# Minibinder contacts on an L,D-TPase catalytic domain

The target was an L,D-TPase catalytic domain-containing protein from Acetobacteraceae, possibly one domain of a longer chain: MIHATLIPESGCTAQLHCANRIFPAVIGAAGVTHHKEEGDHATPIGTFPLRKLFYRADRISRPLVGPVHTDGSRLLLEPITRQDGWCDDVSHADYNRQITLPHPARHEELWREDHVYDIIGVLGYNDEPPEAGRGSAIFLHLQSPDRAPTEGCIALTEADLREALAMGLASITVEPLS

The starting design was a 70-residue minibinder: QHKRIDVDALAKAVLRYAARNGFGNGRKFYKFFFRLYRAGKITYREKQRLIRIFWEAMQRFRHHHHHHHQ

Folding the sequences together gives this model.
């Protein structure tokens, strides 16, 4: 199992140090923050376990996933369906949780037209329990073709994310900008 | 002309404000655009466009002022 460290650079890029590998990453447009809020486009500082994985089984082959626990167990990896949503409604009890669509709360749909959610790693930010407005839907996912900044997620290339998952990536520690 | 906010006019006004008062890391400006989106004043695509316009302008501003400190 691998506990990676994200070292931010100035701007919206970072280096993900994952065992002996360094992967170029893209992060939130506002860089990193100690005090994330919903909509601030910053990547939260802290240590976040991966909770579960999703992938577009209709588009890409199933990622290999290495063991992430001392007992050899692996993260749950599920195909994304059109019914998969993520609640970002600060007034709803399901805030910052996976939901099944249709759903009355505000949410994003994980079934996107672009390719950035073709692989998703759910990071354990603001989920024990979620605090309203502190930020939601902080994922590890794929970079856009133009490497645009994220809204707070951490983005790798598909090749690098597949390699990190195959190694057994278990957590990411996001460092402050030095 | 629009029932919605004129995004190009808003971008210009925000960039003039930032040039006068500082860009920072952009966080407060991104929160402002997000609030407009959640209030239904701009669409998601318009929000994304505003963020890109602002972020690109911030990079150009920092590059210009970086030359004065090298």
């Amino acid at each position: 199992m691998i506990h990676a460290t994200l070292i931010p650079e100035s701007g919206c890029t970072a280096q993900l140090h994952c065992a002996n590998r360094i992967f170029p990453a893209v992060i939130g447009a506002a860089g990193v923050t100690h005090h994330k809020e919903e909509g601030d486009h910053a990547t939260p500082i802290g240590t976040f376990p991966l909770r579960k994985l999703f992938y577009r089984a209709d588009r890409i082959s199933r990622p290999l996933v290495g063991p992430v626990h001392t007992d050899g167990s692996r993260l749950l990896l599920e195909p994304i369906t059109r019914q998969d949503g993520w609640c970002d409604d600060v007034s709803h009890a399901d805030y910052n949780r996976q939901i099944t669509l249709p759903h009355p709360a505000r949410h994003e749909e994980l079934w996107r037209e672009d390719h950035v959610y073709d692989i998703i790693g759910v990071l354990g930010y603001n989920d024990e329990p979620p605090e309203a407005g502190r930020g939601s839907a902080i994922f590890l996912h794929l970079q856009s073709p133009d490497r645009a900044p994220t809204e707070g997620c951490i983005a790798l290339t598909e090749a690098d994310l597949r390699e990190a998952l195959a190694m057994g990536l278990a957590s990411i520690t996001v460092e402050p900008l030095s | 002309q629009h029932k919605r906010i004129d995004v190009d006019a808003l971008a210009k006004a925000v960039l003039r404000y930032a040039a006068r008062n500082g860009f920072g890391n952009g966080r407060k400006f991104y929160k402002f655009f997000f609030r407009l989106y959640r209030a239904g004043k701009i669409t998601y695509r318009e929000k994304q466009r505003l963020i890109r316009i602002f972020w690109e302008a911030m990079q150009r501003f920092r590059h210009h002022h970086h030359h004065h400190h090298q």

The site was made of target loops: S10 to C12, A29 and A30, an acidic stretch running from T33 to A42, R106, and P149 to E151. The binder's helix 2 lay along A29, A30 and the acidic stretch, while helix 3 reached H41, C12, P149 and E151. All structures and binding outcomes here came from a prediction model, not from measurement. Every mutation was made in the binder, and each variant was built on and compared with the best design so far.

## Around H41 and E151

The first variant was Y37Q+K47M. Binder Y37, on helix 2, only grazed target R106, whereas K47, on helix 3, formed a salt bridge with target E151. The pair underperformed in silico and was dropped. The model could not place this variant reliably, so its contacts were unknown. Losing the positive charge opposite E151 was a plausible cause, though Y37Q may have contributed.

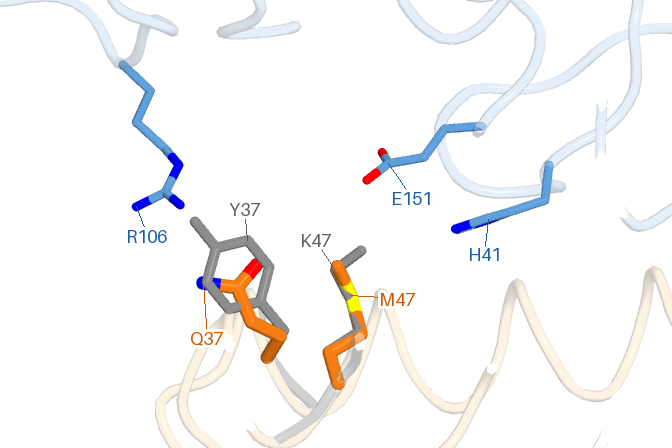
Y37Q+K47M laid onto the earlier design's pose, with old side chains in gray, new ones in orange, and target H41, R106 and E151 in blue. Throughout, dashed lines are the polar contacts of just the one model drawn; the text follows the consensus of the predictions, so the two can differ.

F34Y+Q48W changed a helix 2 ring that rested on target E38 and G39, and a helix 3 glutamine that hardly reached E151. The calculation favored this variant, and both mutations were kept. Y34 packed as the phenylalanine had, but W48 lay against target H41, T150 and E151 and hydrogen-bonded to E151. Binder K47 also gained a hydrogen bond to H41. Tryptophan offers a broad surface and an NH donor, making it the likelier source of the gain, although it was never tested alone.

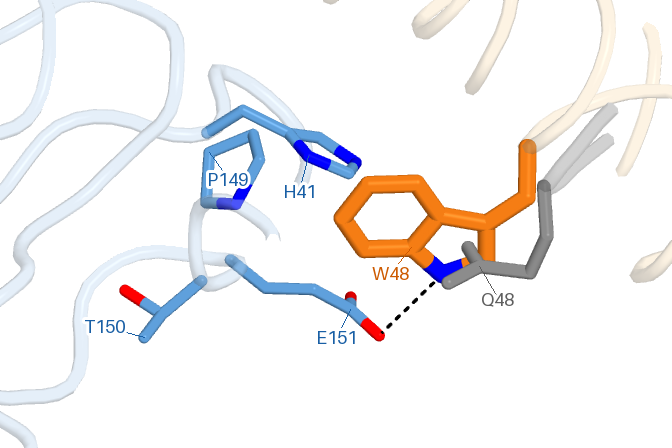
Q48W beside target H41, P149, T150 and E151.

In H2P+Y30F, binder H2 sat in a loop with no lasting target contact, and Y30, on helix 2, lay against target A29, A30 and H41. By the model, the result was more likely to bind, and it became the best design so far. P2 stayed out of the interface, and F30 kept the same neighbors. A ring without a hydroxyl may have suited the small, nonpolar alanines, but the contacts did not show which mutation helped.

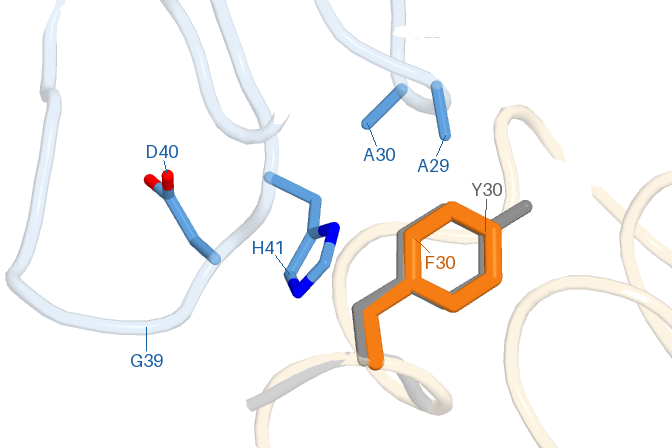
Y30F among target A29, A30, G39, D40 and H41.

Y44F removed the hydroxyl from a helix 3 tyrosine that hydrogen-bonded to target E151. This was predicted to be very harmful, and Y44 stayed. The phenylalanine made only marginal contact with E151. With nothing else mutated, the loss pointed to the hydroxyl as an important partner for that carboxylate.

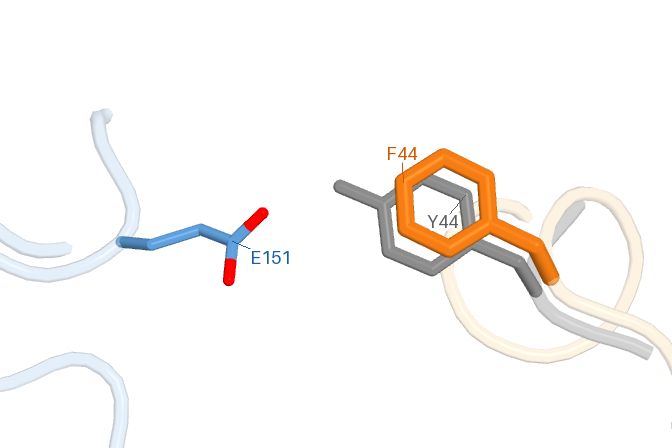
Y44F next to target E151.

## Helix 2 and the acidic stretch

F30Y+K31R restored the tyrosine against target A29, A30 and H41 and replaced a lysine that bridged to E37 and leaned on D40. The calculation disfavored the combination, so it was set aside. Y30 had the same partners as F30, and R31 kept the salt bridge while also packing against E37. These similar contacts left the decline unexplained.

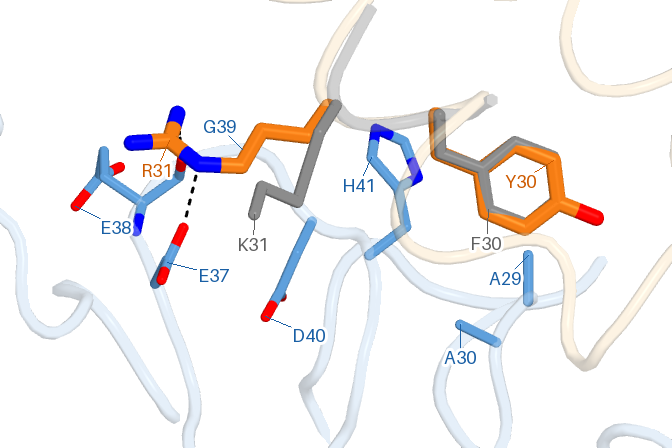
F30Y+K31R with target A29, A30 and the E37 to H41 segment.

R27K+Y44D altered both helices. Binder R27 had formed salt bridges with target E37 and D40, hydrogen-bonded to the H35 backbone and touched A30, while Y44 bonded to E151. The variant underperformed in silico and was not kept. K27 held D40 and H35 and picked up T33, but lost E37 and A30, perhaps because lysine cannot span as many partners as arginine. D44 put a negative charge near E151. Either mutation could have hurt, yet the decline was smaller than with Y44F alone, which the contacts did not explain.

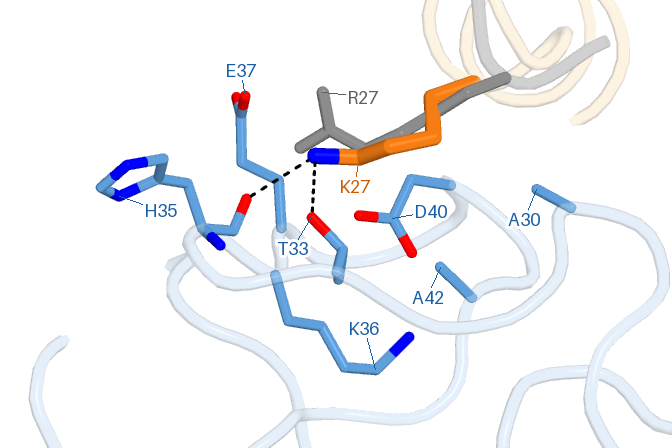
R27K among target A30, T33, H35, E37 and D40.

F30L exchanged the ring on target A29, A30 and H41 for a branched aliphatic side chain. The model rated it far less likely to bind, so F30 remained. Leucine touched the same residues, but other contacts shifted. Binder R27 lost its bridge to E37 and settled against T33 and A42, R52 lost its bridge to D146, and W55 left A29. A flat ring at position 30 may have been needed to seat both helices.

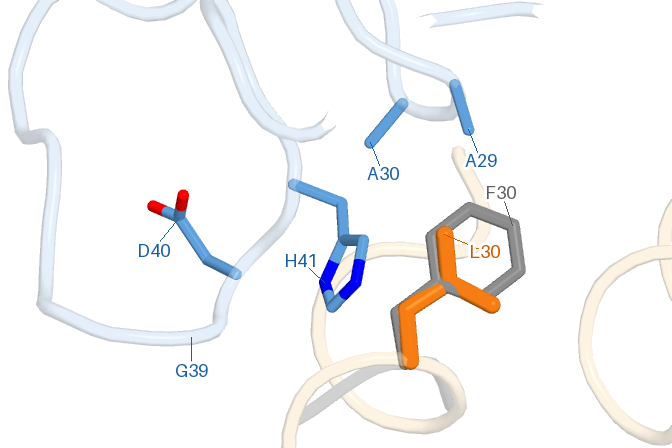
F30L facing target A29, A30, G39, D40 and H41.

## Helix 3, from C12 to E151

W55F shrank the helix 3 ring that covered target C12, A29 and P149. It outperformed the best design so far in silico and was carried forward. F55 kept those contacts and added G11, suggesting that a single ring fitted this patch of small residues more closely than the bulky indole.

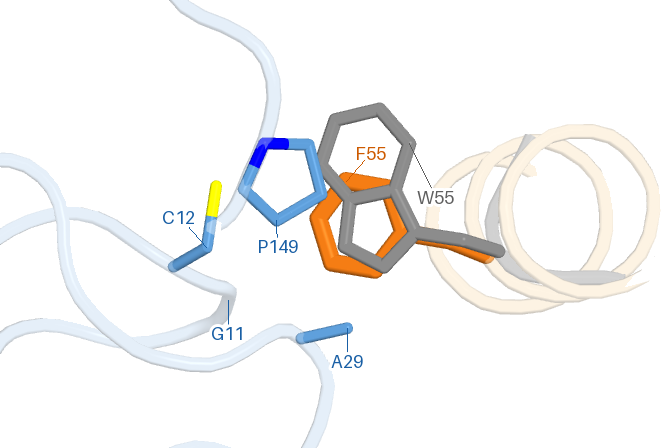
W55F against target G11, C12, A29 and P149.

Next came F30Y+K47Y. Binder F30 rested on target A29, A30 and H41, and K47 linked a hydrogen bond to H41 with a salt bridge to E151. The pair was predicted to be harmful and was discarded. Y30 added D40, and new contacts appeared between binder N25 and target A30 and between binder R35 and target E37. Y47 still bonded to H41 but could not form the salt bridge. Binder Y44 and W48 also lost their hydrogen bonds to E151, and R52 its bridge to D146. The unraveling around E151 seemed the likeliest cause, though F30Y could not be excluded.

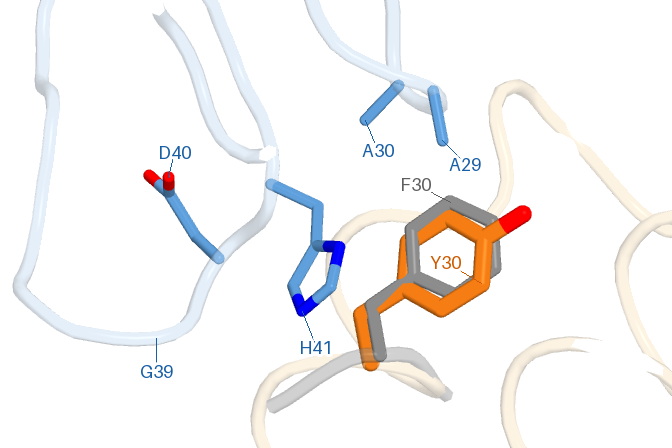
F30Y near target A29, A30, G39, D40 and H41.

K47E, on its own, reversed the charge of the lysine serving target H41 and E151. The calculation strongly disfavored it, and the lysine was retained. E47 lost both partners and merely brushed R106. Binder Y44 lost its bond to E151 and R38 its packing on R106, although N25 gained contact with A30. Repulsion from E151 probably compounded the missing salt bridge, an interaction that neither methionine nor tyrosine could supply either.

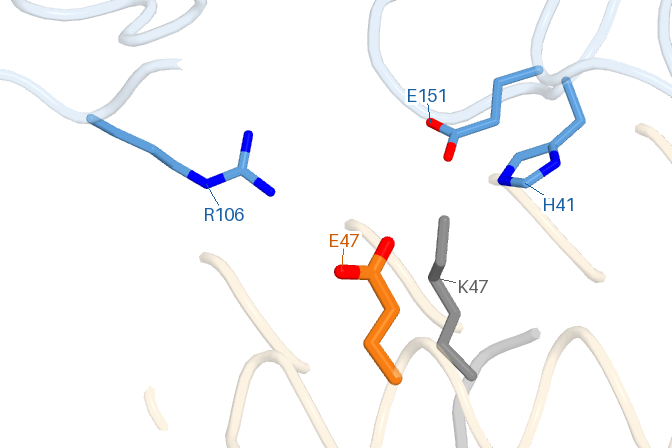
K47E with target H41, R106 and E151.

F55W+R62Y returned tryptophan to the patch of target G11, C12, A29 and P149, and replaced a helix 3 arginine that just skimmed G11. By the model, this variant was less likely to bind, and it went no further. W55 lost G11, and Y62 found no stable partner. The result agreed with the earlier preference for the smaller ring, although R62Y may have shared the blame.

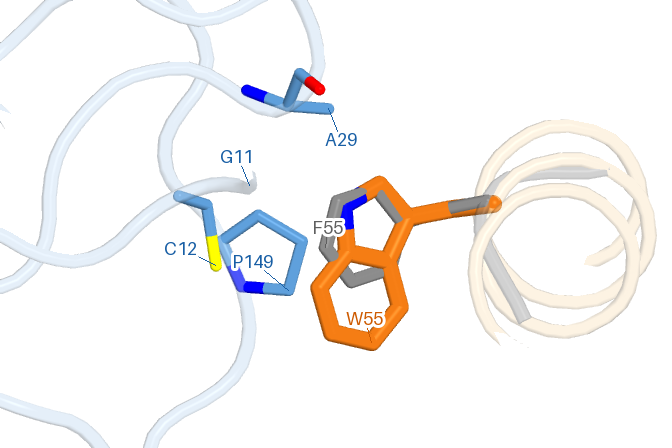
F55W over target G11, C12, A29 and P149.

A18S+F55Y changed a helix 1 alanine away from the interface and added a hydroxyl to the ring on that same patch. The pair was predicted to be harmless but brought no clear gain, so it was not adopted. S18 made no lasting contact. Y55 hydrogen-bonded to the target C12 backbone but left A29, and binder N25 bonded to the A30 backbone. The new bonds may only have offset the lost packing and the cost of taking a hydroxyl out of water.

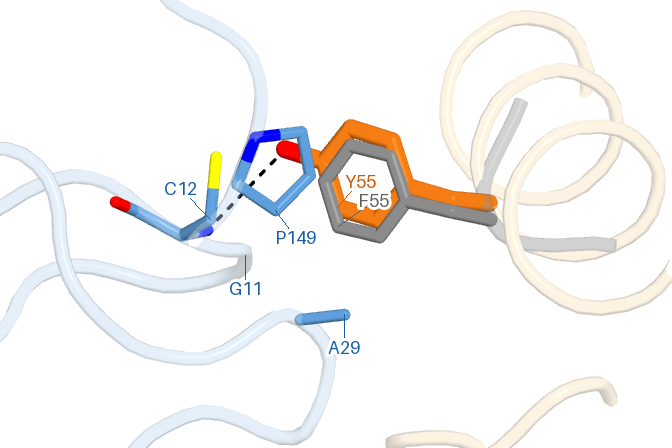
F55Y beside target G11, C12, A29 and P149.

## The P149 surface and the loops under helix 2

I51V+R52L changed adjacent helix 3 residues: I51 touched target H41, and R52 formed a salt bridge with D146. The calculation favored the pair, which became the best design so far. V51 still touched H41, while L52 gave up the bridge and packed against P149. Nonpolar contact with the proline may have been worth more than an exposed ion pair, but the smaller valine could also have improved the fit.

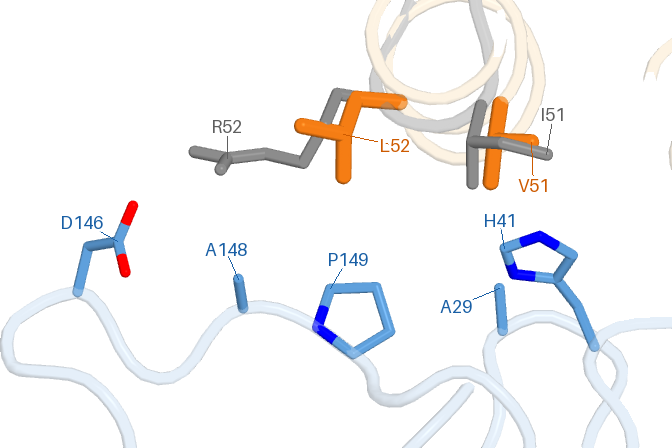
I51V+R52L with target A29, H41, D146, A148 and P149.

F30Y+F55Y added hydroxyls to the ring on target A29, A30 and H41 and to the ring on G11, C12, A29 and P149. It performed about equally in silico, and both phenylalanines stayed. The tyrosines preserved the packing, Y55 bonded to the C12 backbone, and binder N25 bonded to the A30 backbone. Any penalty for Y30 therefore seemed small or dependent on the accompanying mutations.

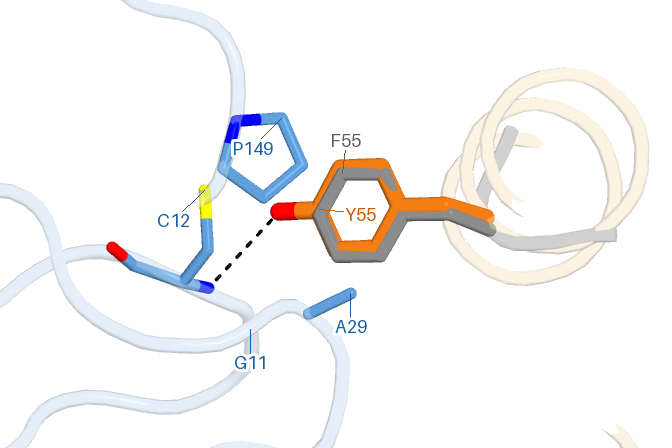
F55Y with target G11, C12, A29 and P149.

Y34S+R62P removed the ring lying on target E38 and G39, along with the arginine that grazed S10 and G11. The model found it about as likely to bind, and it was not taken up. S34 still touched G39 and hydrogen-bonded to its backbone, while P62 had no persistent contact. Binder R38 gained packing and a salt bridge with E38, and K31 packed against E37, which may have compensated for the missing ring.

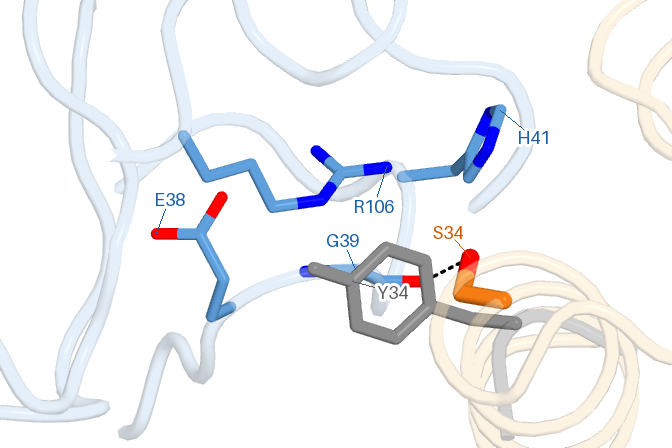
Y34S near target E38, G39, H41 and R106.

## The resulting design

The best design overall was the one produced by I51V+R52L. It carried H2P+Y30F+F34Y+Q48W+I51V+R52L+W55F, had a confidently modelled interface, and far outperformed the start in silico.

Its sequence was: QPKRIDVDALAKAVLRYAARNGFGNGRKFFKFFYRLYRAGKITYREKWRLVLIFFEAMQRFRHHHHHHHQ

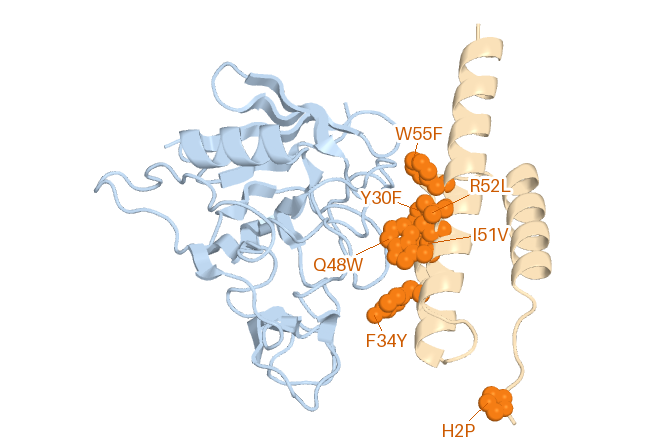
The whole final complex, with the target in pale blue, the binder in pale orange, and side chains that differ from the start as orange spheres.

## What this target wants from a binder

The predictions favored surrounding target E151 and H41 with hydrogen-bond donors and positive charge, supplied by binder Y44, K47 and W48. The clearest things to avoid there were removing the hydroxyl at 44 and placing an acid at 47. Binder R27 and K31 met the target's acidic E37 and D40, and neither arginine–lysine swap was favored, though each was tested only alongside another mutation.

On the nonpolar patches, the predictions favored an aromatic ring at binder position 30 against target A29, A30 and H41, with leucine strongly disfavored. Position 55 did best with a single ring over G11, C12, A29 and P149, and less well with tryptophan. Phenylalanine served at both positions, and tyrosine could be tolerated. V51 and L52 were favored as a pair against H41 and P149, even without the salt bridge to D146. Binder positions 34 and 62 appeared more forgiving, accepting serine and proline together with little predicted change.